# Substitutions in a nanobody directed at a Bryobacterales DUF3179 protein

The target is a DUF3179 domain-containing protein from Bryobacterales.

Target sequence: MKPHRRTFLALLLGAPWAALPAERSARGTLTMAGGRPALRTPAGALVYPSGDEPTMGVLRDQRLLGFDMELMGAFTSPDRFTVNPIHTRSIFVHRDGKRLMVTYWCDVCAIRTYTPGKCWCCQEETALDLREKDDAP

Starting nanobody, numbered sequentially rather than by an antibody scheme: QVQLVETGGGLVQPGGSLKLSCAASGSIFSFDNMGWYRQAPGKQRELVATMFDGGRTFSEDSVKGRFTISRDNAKNTVYLQMNSLKPEDTAVYYCNARRTRRGSVHYWGQGTQVTVSS

Folding the sequences together gives this model.
């Protein structure tokens, strides 16, 4: 067997495959620590999520404080977690045995969004609407 | 048109208890949450505890287990039972009510002083 074929196969199997981290889960109660959103894990440790501005807008929504939350993304250190920006896959509340997506609903325009704020159609503040993923209209 | 009136502040020794009351009056909407903030000298105002419509509560970690928020079912009144008070709890306590339907609006009381002196 030629050494270059073994080397080529090992490089293909080792380097690009190992560089893609598996998506991880961070689970805890949403709180504020030092003016920042944080998850308090069941063990009592704090995990500090980060993400794009829409993601941080969700995590700063006071209506979510105290919920048991699950975030999908990747740890960048033991206590730092980068949230996947696709919120239908990355931001959940666990309540009454159900895993609920965090959504926002405008009842005037019948529009669902995934960040808090005013509806771009009518400028009314959207309502928090926790839904199972299969219940999305 | 909404007014919030706090009562129950005062001076207390460490380890003591106080109960704050906040009554909402005027033309009253359904609030998303109603609760308490505090501001110590030289510090930013911080959320202490709040009660959401439907009865769910949140308390900041530094007061959890010591402070309990409750509501009078017949009134737009919330209470903050403060037990095991510490000198670091010394602050002006402000009632807050938040409405997010038809625009996000905070309503604030004038504040009540809580002093925990050793």
């Amino acid at each position: 067997m030629k050494p270059h074929r073994r080397t080529f196969l090992a490089l293909l199997l080792g380097a690009p495959w190992a560089a893609l981290p598996a998506e991880r889960s961070a689970r805890g109660t949403l709180t504020m620590a030092g003016g920042r959103p944080a998850l308090r894990t069941p063990a009592g440790a704090l995990v500090y999520p980060s993400g794009d501005e829409p993601t941080m807008g969700v995590l700063r929504d006071q209506r979510l404080l105290g919920f048991d939350m699950e975030l999908m993304g990747a740890f960048t250190s033991p206590d730092r977690f980068t949230v996947n920006p696709i919120h239908t896959r990355s931001i959940f509340v666990h309540r009454d045995g159900k895993r609920l997506m965090v959504t926002y609903w405008c009842d005037v325009c019948a529009i669902r969004t995934y960040t808090p704020g005013k509806c771009w159609c009518c400028q009314e503040e959207t309502a928090l609407d926790l839904r199972e993923k299969d219940d999305a209209p | 048109q909404v007014q919030l009136v706090e009562t129950g502040g005062g001076l207390v020794q460490p380890g003591g208890s106080l109960k704050l009351s906040c009554a909402a009056s005027g033309s009253i909407f359904s609030f998303d949450n109603m609760g308490w903030y505090r501001q110590a000298p030289g510090k930013q105002r911080e959320l202490v505890a709040t009660m959401f419509d439907g009865g769910r509560t949140f308390s900041e970690d530094s007061v959890k287990g010591r402070f309990t928020i409750s509501r009078d079912n017949a009134k737009n009144t919330v209470y903050l039972q403060m037990n095991s008070l510490k000198p670091e709890d010394t602050a002006v306590y402000y009632c807050n009510a938040r409405r997010t339907r038809r625009g996000s609006v905070h309503y604030w009381g004038q504040g009540t002083q809580v002093t925990v002196s050793s």

All structures and effects described here come from computational prediction, and none has been measured.

## CDR2 and the base of CDR3

The first variant, F58L, replaces a CDR2 phenylalanine that rests against target Thr31, Leu65 and Gly66. Relative to the starting design, which serves as the baseline, predicted affinity is severely compromised. The complex has no reliable modelled arrangement. Leucine is also hydrophobic, but its branched side chain may be a poor substitute for a broad, flat ring.

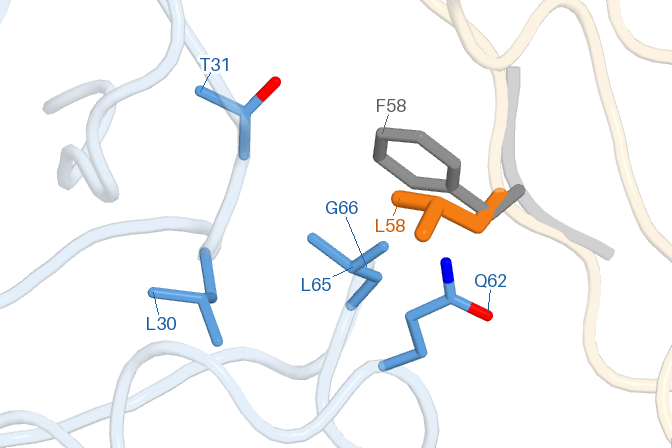
F58L laid onto the baseline pose near target Thr31, Leu65 and Gly66, with the old side chain gray, the new one orange and target residues blue. Here and below, any dashes link polar atoms that lie close in one sampled model; a bond that most other predictions lack is treated as absent in the text.

R98K alters a CDR3 arginine that lies near the like charge of target Arg63. The predicted effect on binding is neutral, and the baseline stands. Lys98 makes no persistent contact with the target, so any relief from repulsion appears to matter little.

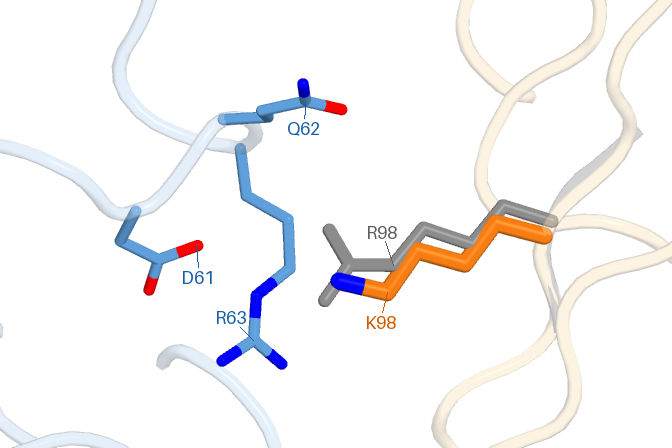
R98K near target Asp61, Gln62 and Arg63.

F52Y adds a hydroxyl to the CDR2 ring that lies against target Gln62 and Arg63. For this variant, the computed binding verdict is strongly unfavorable. Its placement on the target is uncertain; the site may lack room for the hydroxyl or a partner to hydrogen-bond with it.

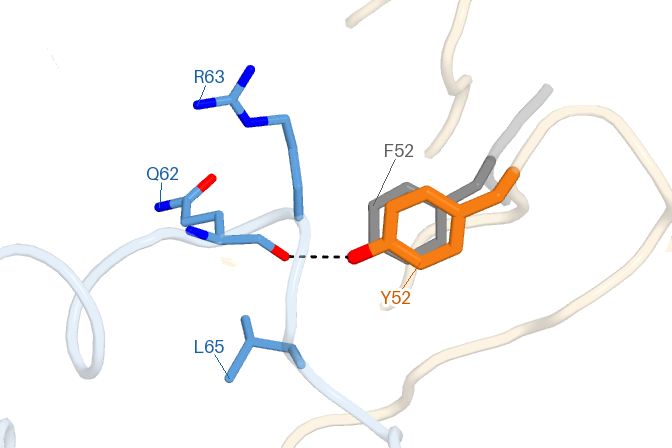
F52Y beside target Gln62, Arg63 and Leu65.

F58S exchanges the ring covering target Thr31, Leu65 and Gly66 for a small polar side chain. Affinity is predicted to fall sharply, and no dependable binding geometry emerges. Together with the leucine variant, this suggests that the patch needs the coverage of an aromatic ring.

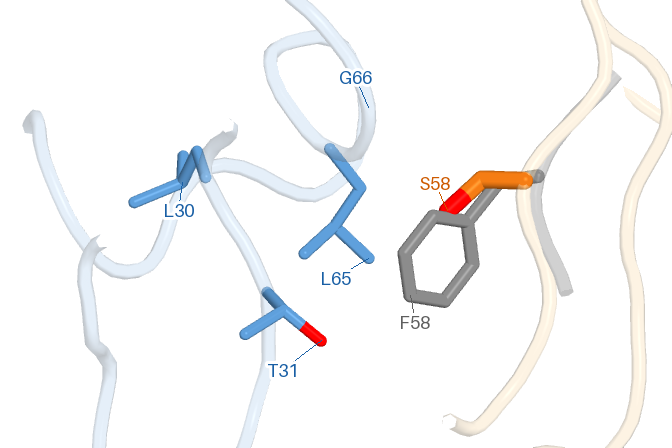
F58S laid onto the baseline pose near target Thr31, Leu65 and Gly66.

R56F removes a CDR2 arginine that hydrogen-bonds to the backbone of target Arg63 and Leu65 and leans on target Phe67. The modelled effect on binding is detrimental. The variant cannot be positioned with confidence. Phenylalanine could in principle pack against Phe67, but it cannot donate the hydrogen bonds, which probably explains the loss.

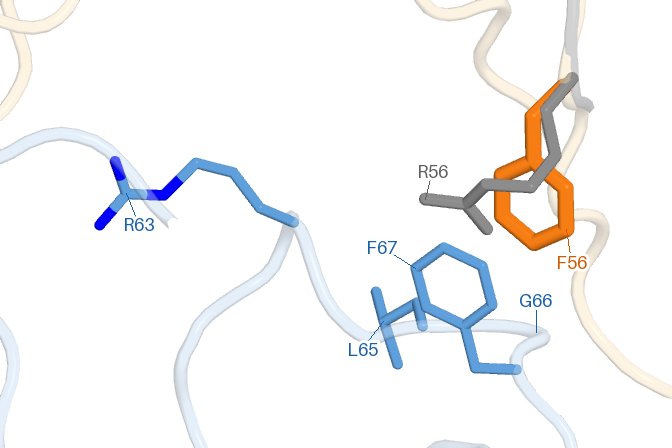
R56F laid onto the baseline pose near target Arg63, Leu65 and Phe67.

F52Q puts a flexible amide in place of the ring against target Gln62 and Arg63. Here the predicted verdict on binding is decidedly unfavorable, with the orientation of the complex unresolved. Although both target residues are polar, their side-chain carbons offer a packing surface that plausibly suits a nonpolar partner.

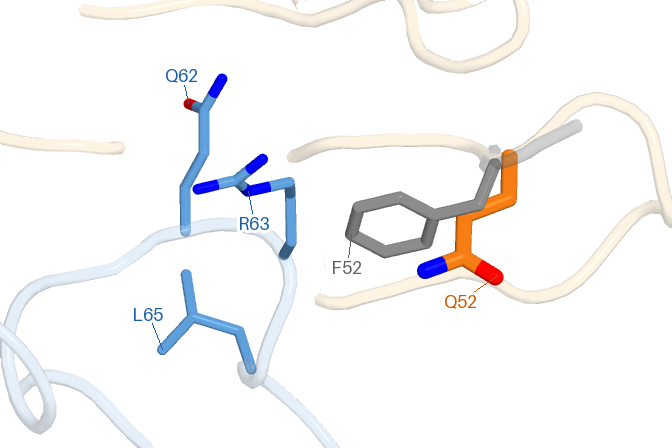
F52Q beside target Gln62, Arg63 and Leu65.

R56K retains the positive charge of the residue that bonds to the target backbone at Arg63 and Leu65. Computed affinity is heavily compromised, and the model settles on no trustworthy complex. Charge alone seems insufficient: arginine's planar guanidinium group can span several acceptors, which the shorter lysine, with its single amino group, does less readily.

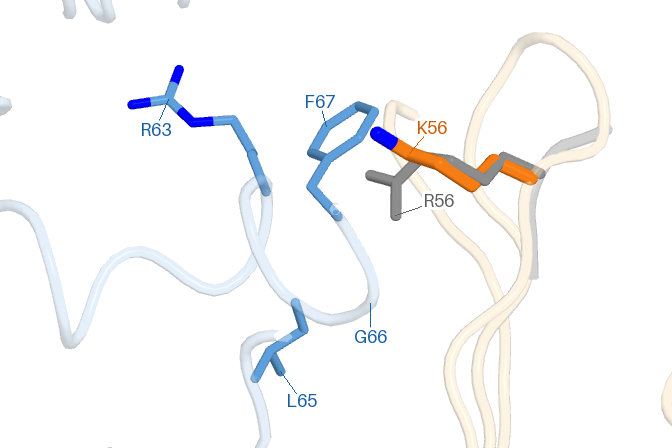
R56K laid onto the baseline pose near target Arg63, Leu65 and Phe67.

## The CDR3 loop

G103P replaces a CDR3 glycine that only grazes target Glu124 and Glu125. The effect on predicted binding is favorable, and this variant becomes the baseline. Pro103 has no stable target contact of its own, but its neighbors rearrange. Binder Arg98 now packs against target Gln62 and sheds its like-charge encounter with Arg63, while binder Thr100 gains contact with Arg63. Binder Arg101 hydrogen-bonds to the backbone of target Glu125, and the backbone of binder Arg102 loses its bond to Glu124. Proline restricts backbone motion and may hold the loop in a better-fitting shape.

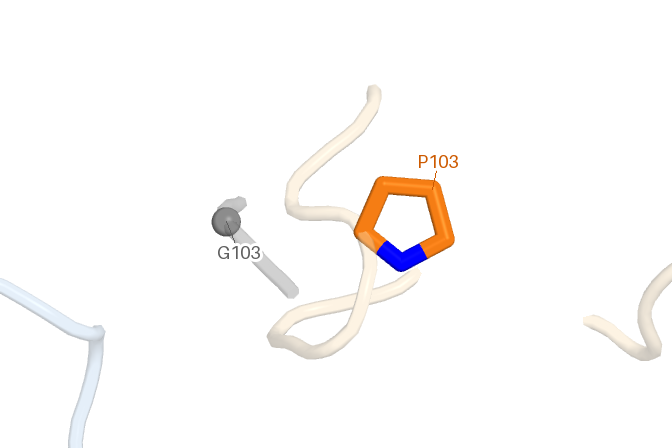
G103P with the old binder laid onto the new pose and no target residue close enough to be drawn.

## CDR2 against the target's Thr31 and Leu65 region

R56F is next applied to the Pro103 baseline, where Arg56 still bonds to the backbone of target Arg63 and Leu65 and touches Phe67. The expected binding verdict is strongly unfavorable. Once more the docking is uncertain, suggesting that the altered CDR3 cannot compensate for these hydrogen bonds.

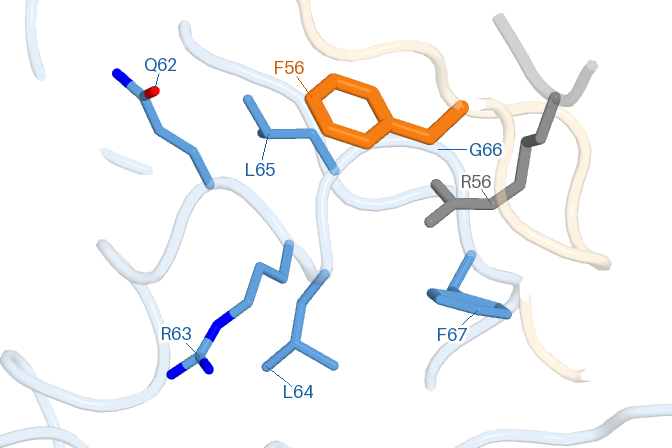
R56F in the Pro103 background, near target Arg63, Leu65 and Phe67.

F58Y adds a hydroxyl to a ring that, in this baseline, contacts target Thr31, Met32 and Leu65. Predicted affinity is essentially unaltered, and Phe58 is retained. Tyr58 still packs against Thr31 and Leu65 and forms hydrogen bonds to Thr31 and the Met32 backbone. Elsewhere, binder Arg98 loses its packing with target Gln62, as does binder Thr100 with Arg63. The ring appears to be what matters; the new bonds may be offset by those losses or by the cost of shedding water.

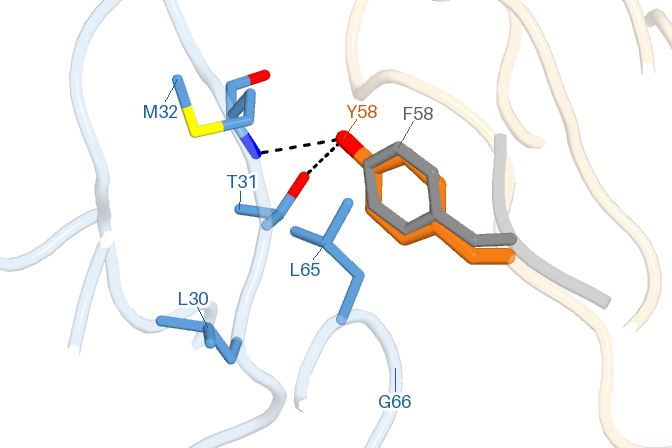
F58Y near target Thr31, Met32 and Leu65.

## Around target Gln62 and Arg63

T100W enlarges a CDR3 threonine that touches target Arg63 and Glu125. The computed effect on binding is favorable, and Trp100 joins Pro103 in the baseline. Tryptophan packs against Arg63 but not Glu125, and binder Arg98 ceases to pack against Gln62. The broad indole probably offers arginine a better surface, possibly with a cation–π contribution.

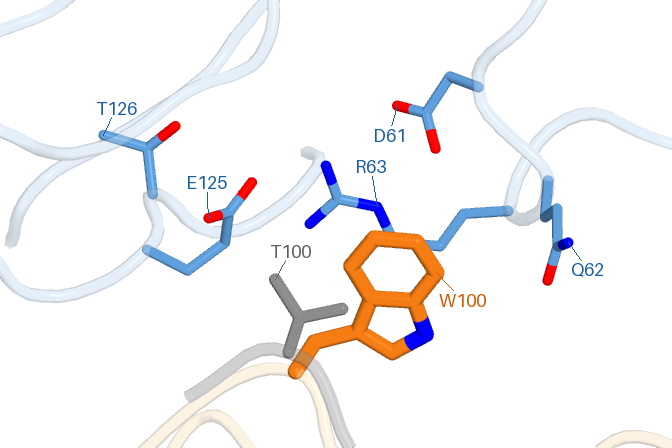
T100W near target Gln62, Arg63 and Glu125.

N33A shortens a CDR1 asparagine that makes only glancing contact with target Gln62. For this substitution the predicted binding verdict is favorable, so Ala33 is carried forward. Alanine's contact with Gln62 is equally marginal, and the hydrogen bond from binder framework Tyr37 to Gln62 disappears. These contacts do not explain the gain.

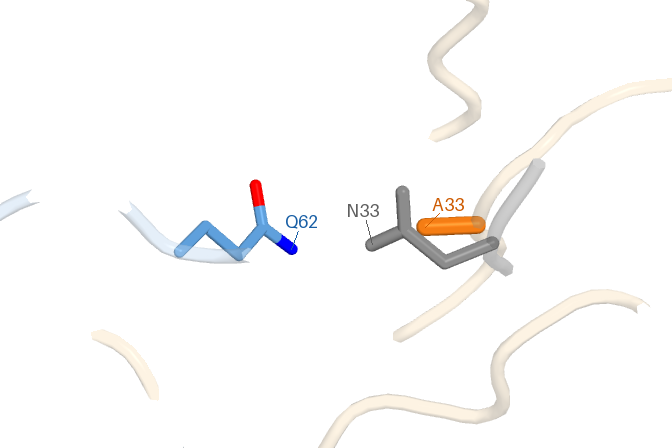
N33A beside target Gln62.

W100Q removes the indole, which in the current baseline lies against both Gln62 and Arg63 of the target. Modelled affinity is greatly compromised. Gln100 keeps only the Arg63 contact, and binder Arg101 no longer packs against target Glu125. As with threonine, a smaller polar residue seems to cover this surface less well, and it may also give the adjoining loop less support.

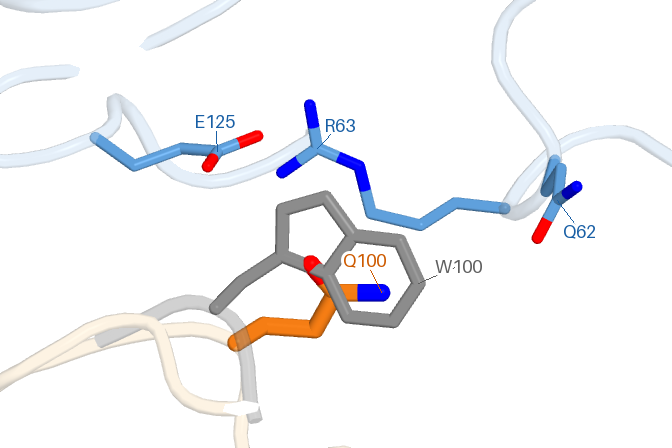
W100Q near target Gln62, Arg63 and Glu125.

R98S truncates the CDR3 arginine, which now only brushes target Gln62. The predicted effect on binding is detrimental. Ser98 has no lasting target contact, but neither did the lysine tolerated in the starting design, so direct contacts hardly account for the difference. A long or positively charged side chain may help to organize CDR3.

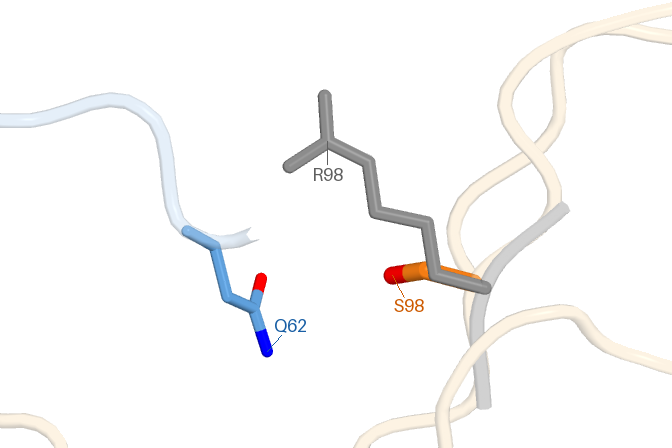
R98S beside target Gln62.

F52I swaps the ring against target Gln62 and Arg63 for a branched aliphatic group. The computed verdict on binding is unfavorable, leaving the baseline unchanged. Ile52 maintains contact with Gln62 but not Arg63. With the tyrosine and glutamine variants, this points to a site that prefers a flat, nonpolar ring of phenylalanine's size.

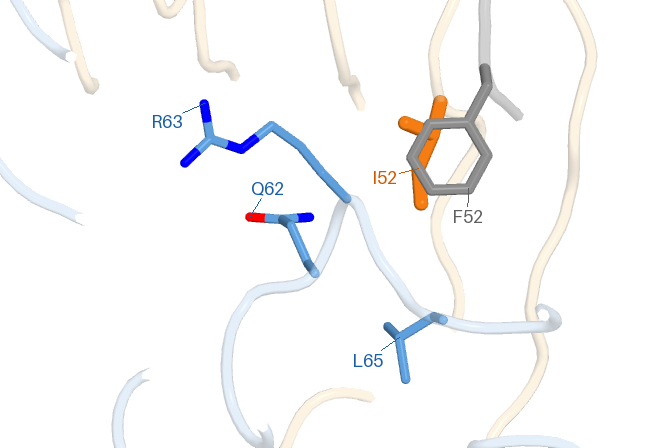
F52I beside target Gln62, Arg63 and Leu65.

## The assembled interface

The best design combines N33A, T100W and G103P. It is predicted to bind far better than the starting nanobody, and its interface is modelled with confidence.

Final sequence: QVQLVETGGGLVQPGGSLKLSCAASGSIFSFDAMGWYRQAPGKQRELVATMFDGGRTFSEDSVKGRFTISRDNAKNTVYLQMNSLKPEDTAVYYCNARRWRRPSVHYWGQGTQVTVSS

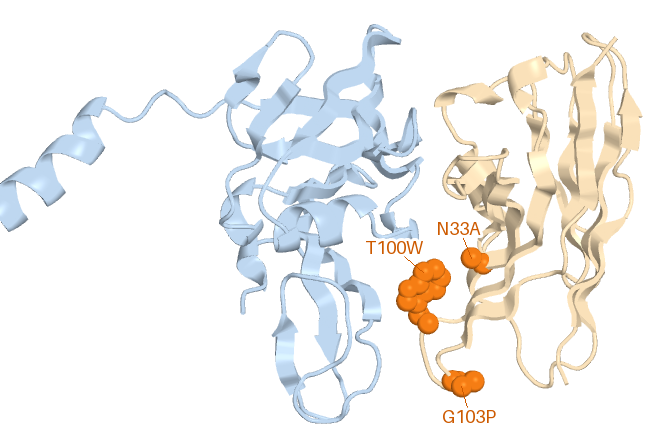
The whole final complex, with the target pale blue, the binder pale orange and side chains that differ from the start shown as orange spheres.

## What the target favors

The predictions favor aromatic packing around the target's helical Gln62 and Arg63, supplied by phenylalanine at binder position 52 and tryptophan at 100. They also favor phenylalanine or tyrosine at binder 58, over target Thr31, Met32 and Leu65, and arginine at binder 56, bonding to the backbone of target Arg63 and Leu65. Proline at binder 103, alanine at 33 and a long basic residue at 98 appear to help indirectly.

Other contacts in the final model are not tested by substitution. Binder Arg101 and Arg102 form salt bridges with target Asp107, and Arg101 also lies along target Glu125 to Ala127. Binder Thr50 hydrogen-bonds to target Gln62. In the framework, Glu60 packs against target Met32, while binder Asp61 forms a salt bridge with target Arg40, a backbone hydrogen bond with Met32 and a contact with Leu46.

The predictions argue against leucine or serine at binder 58, glutamine at 100 and serine at 98. They also disfavor every replacement tried at 52 and 56, including the seemingly conservative F52Y and R56K.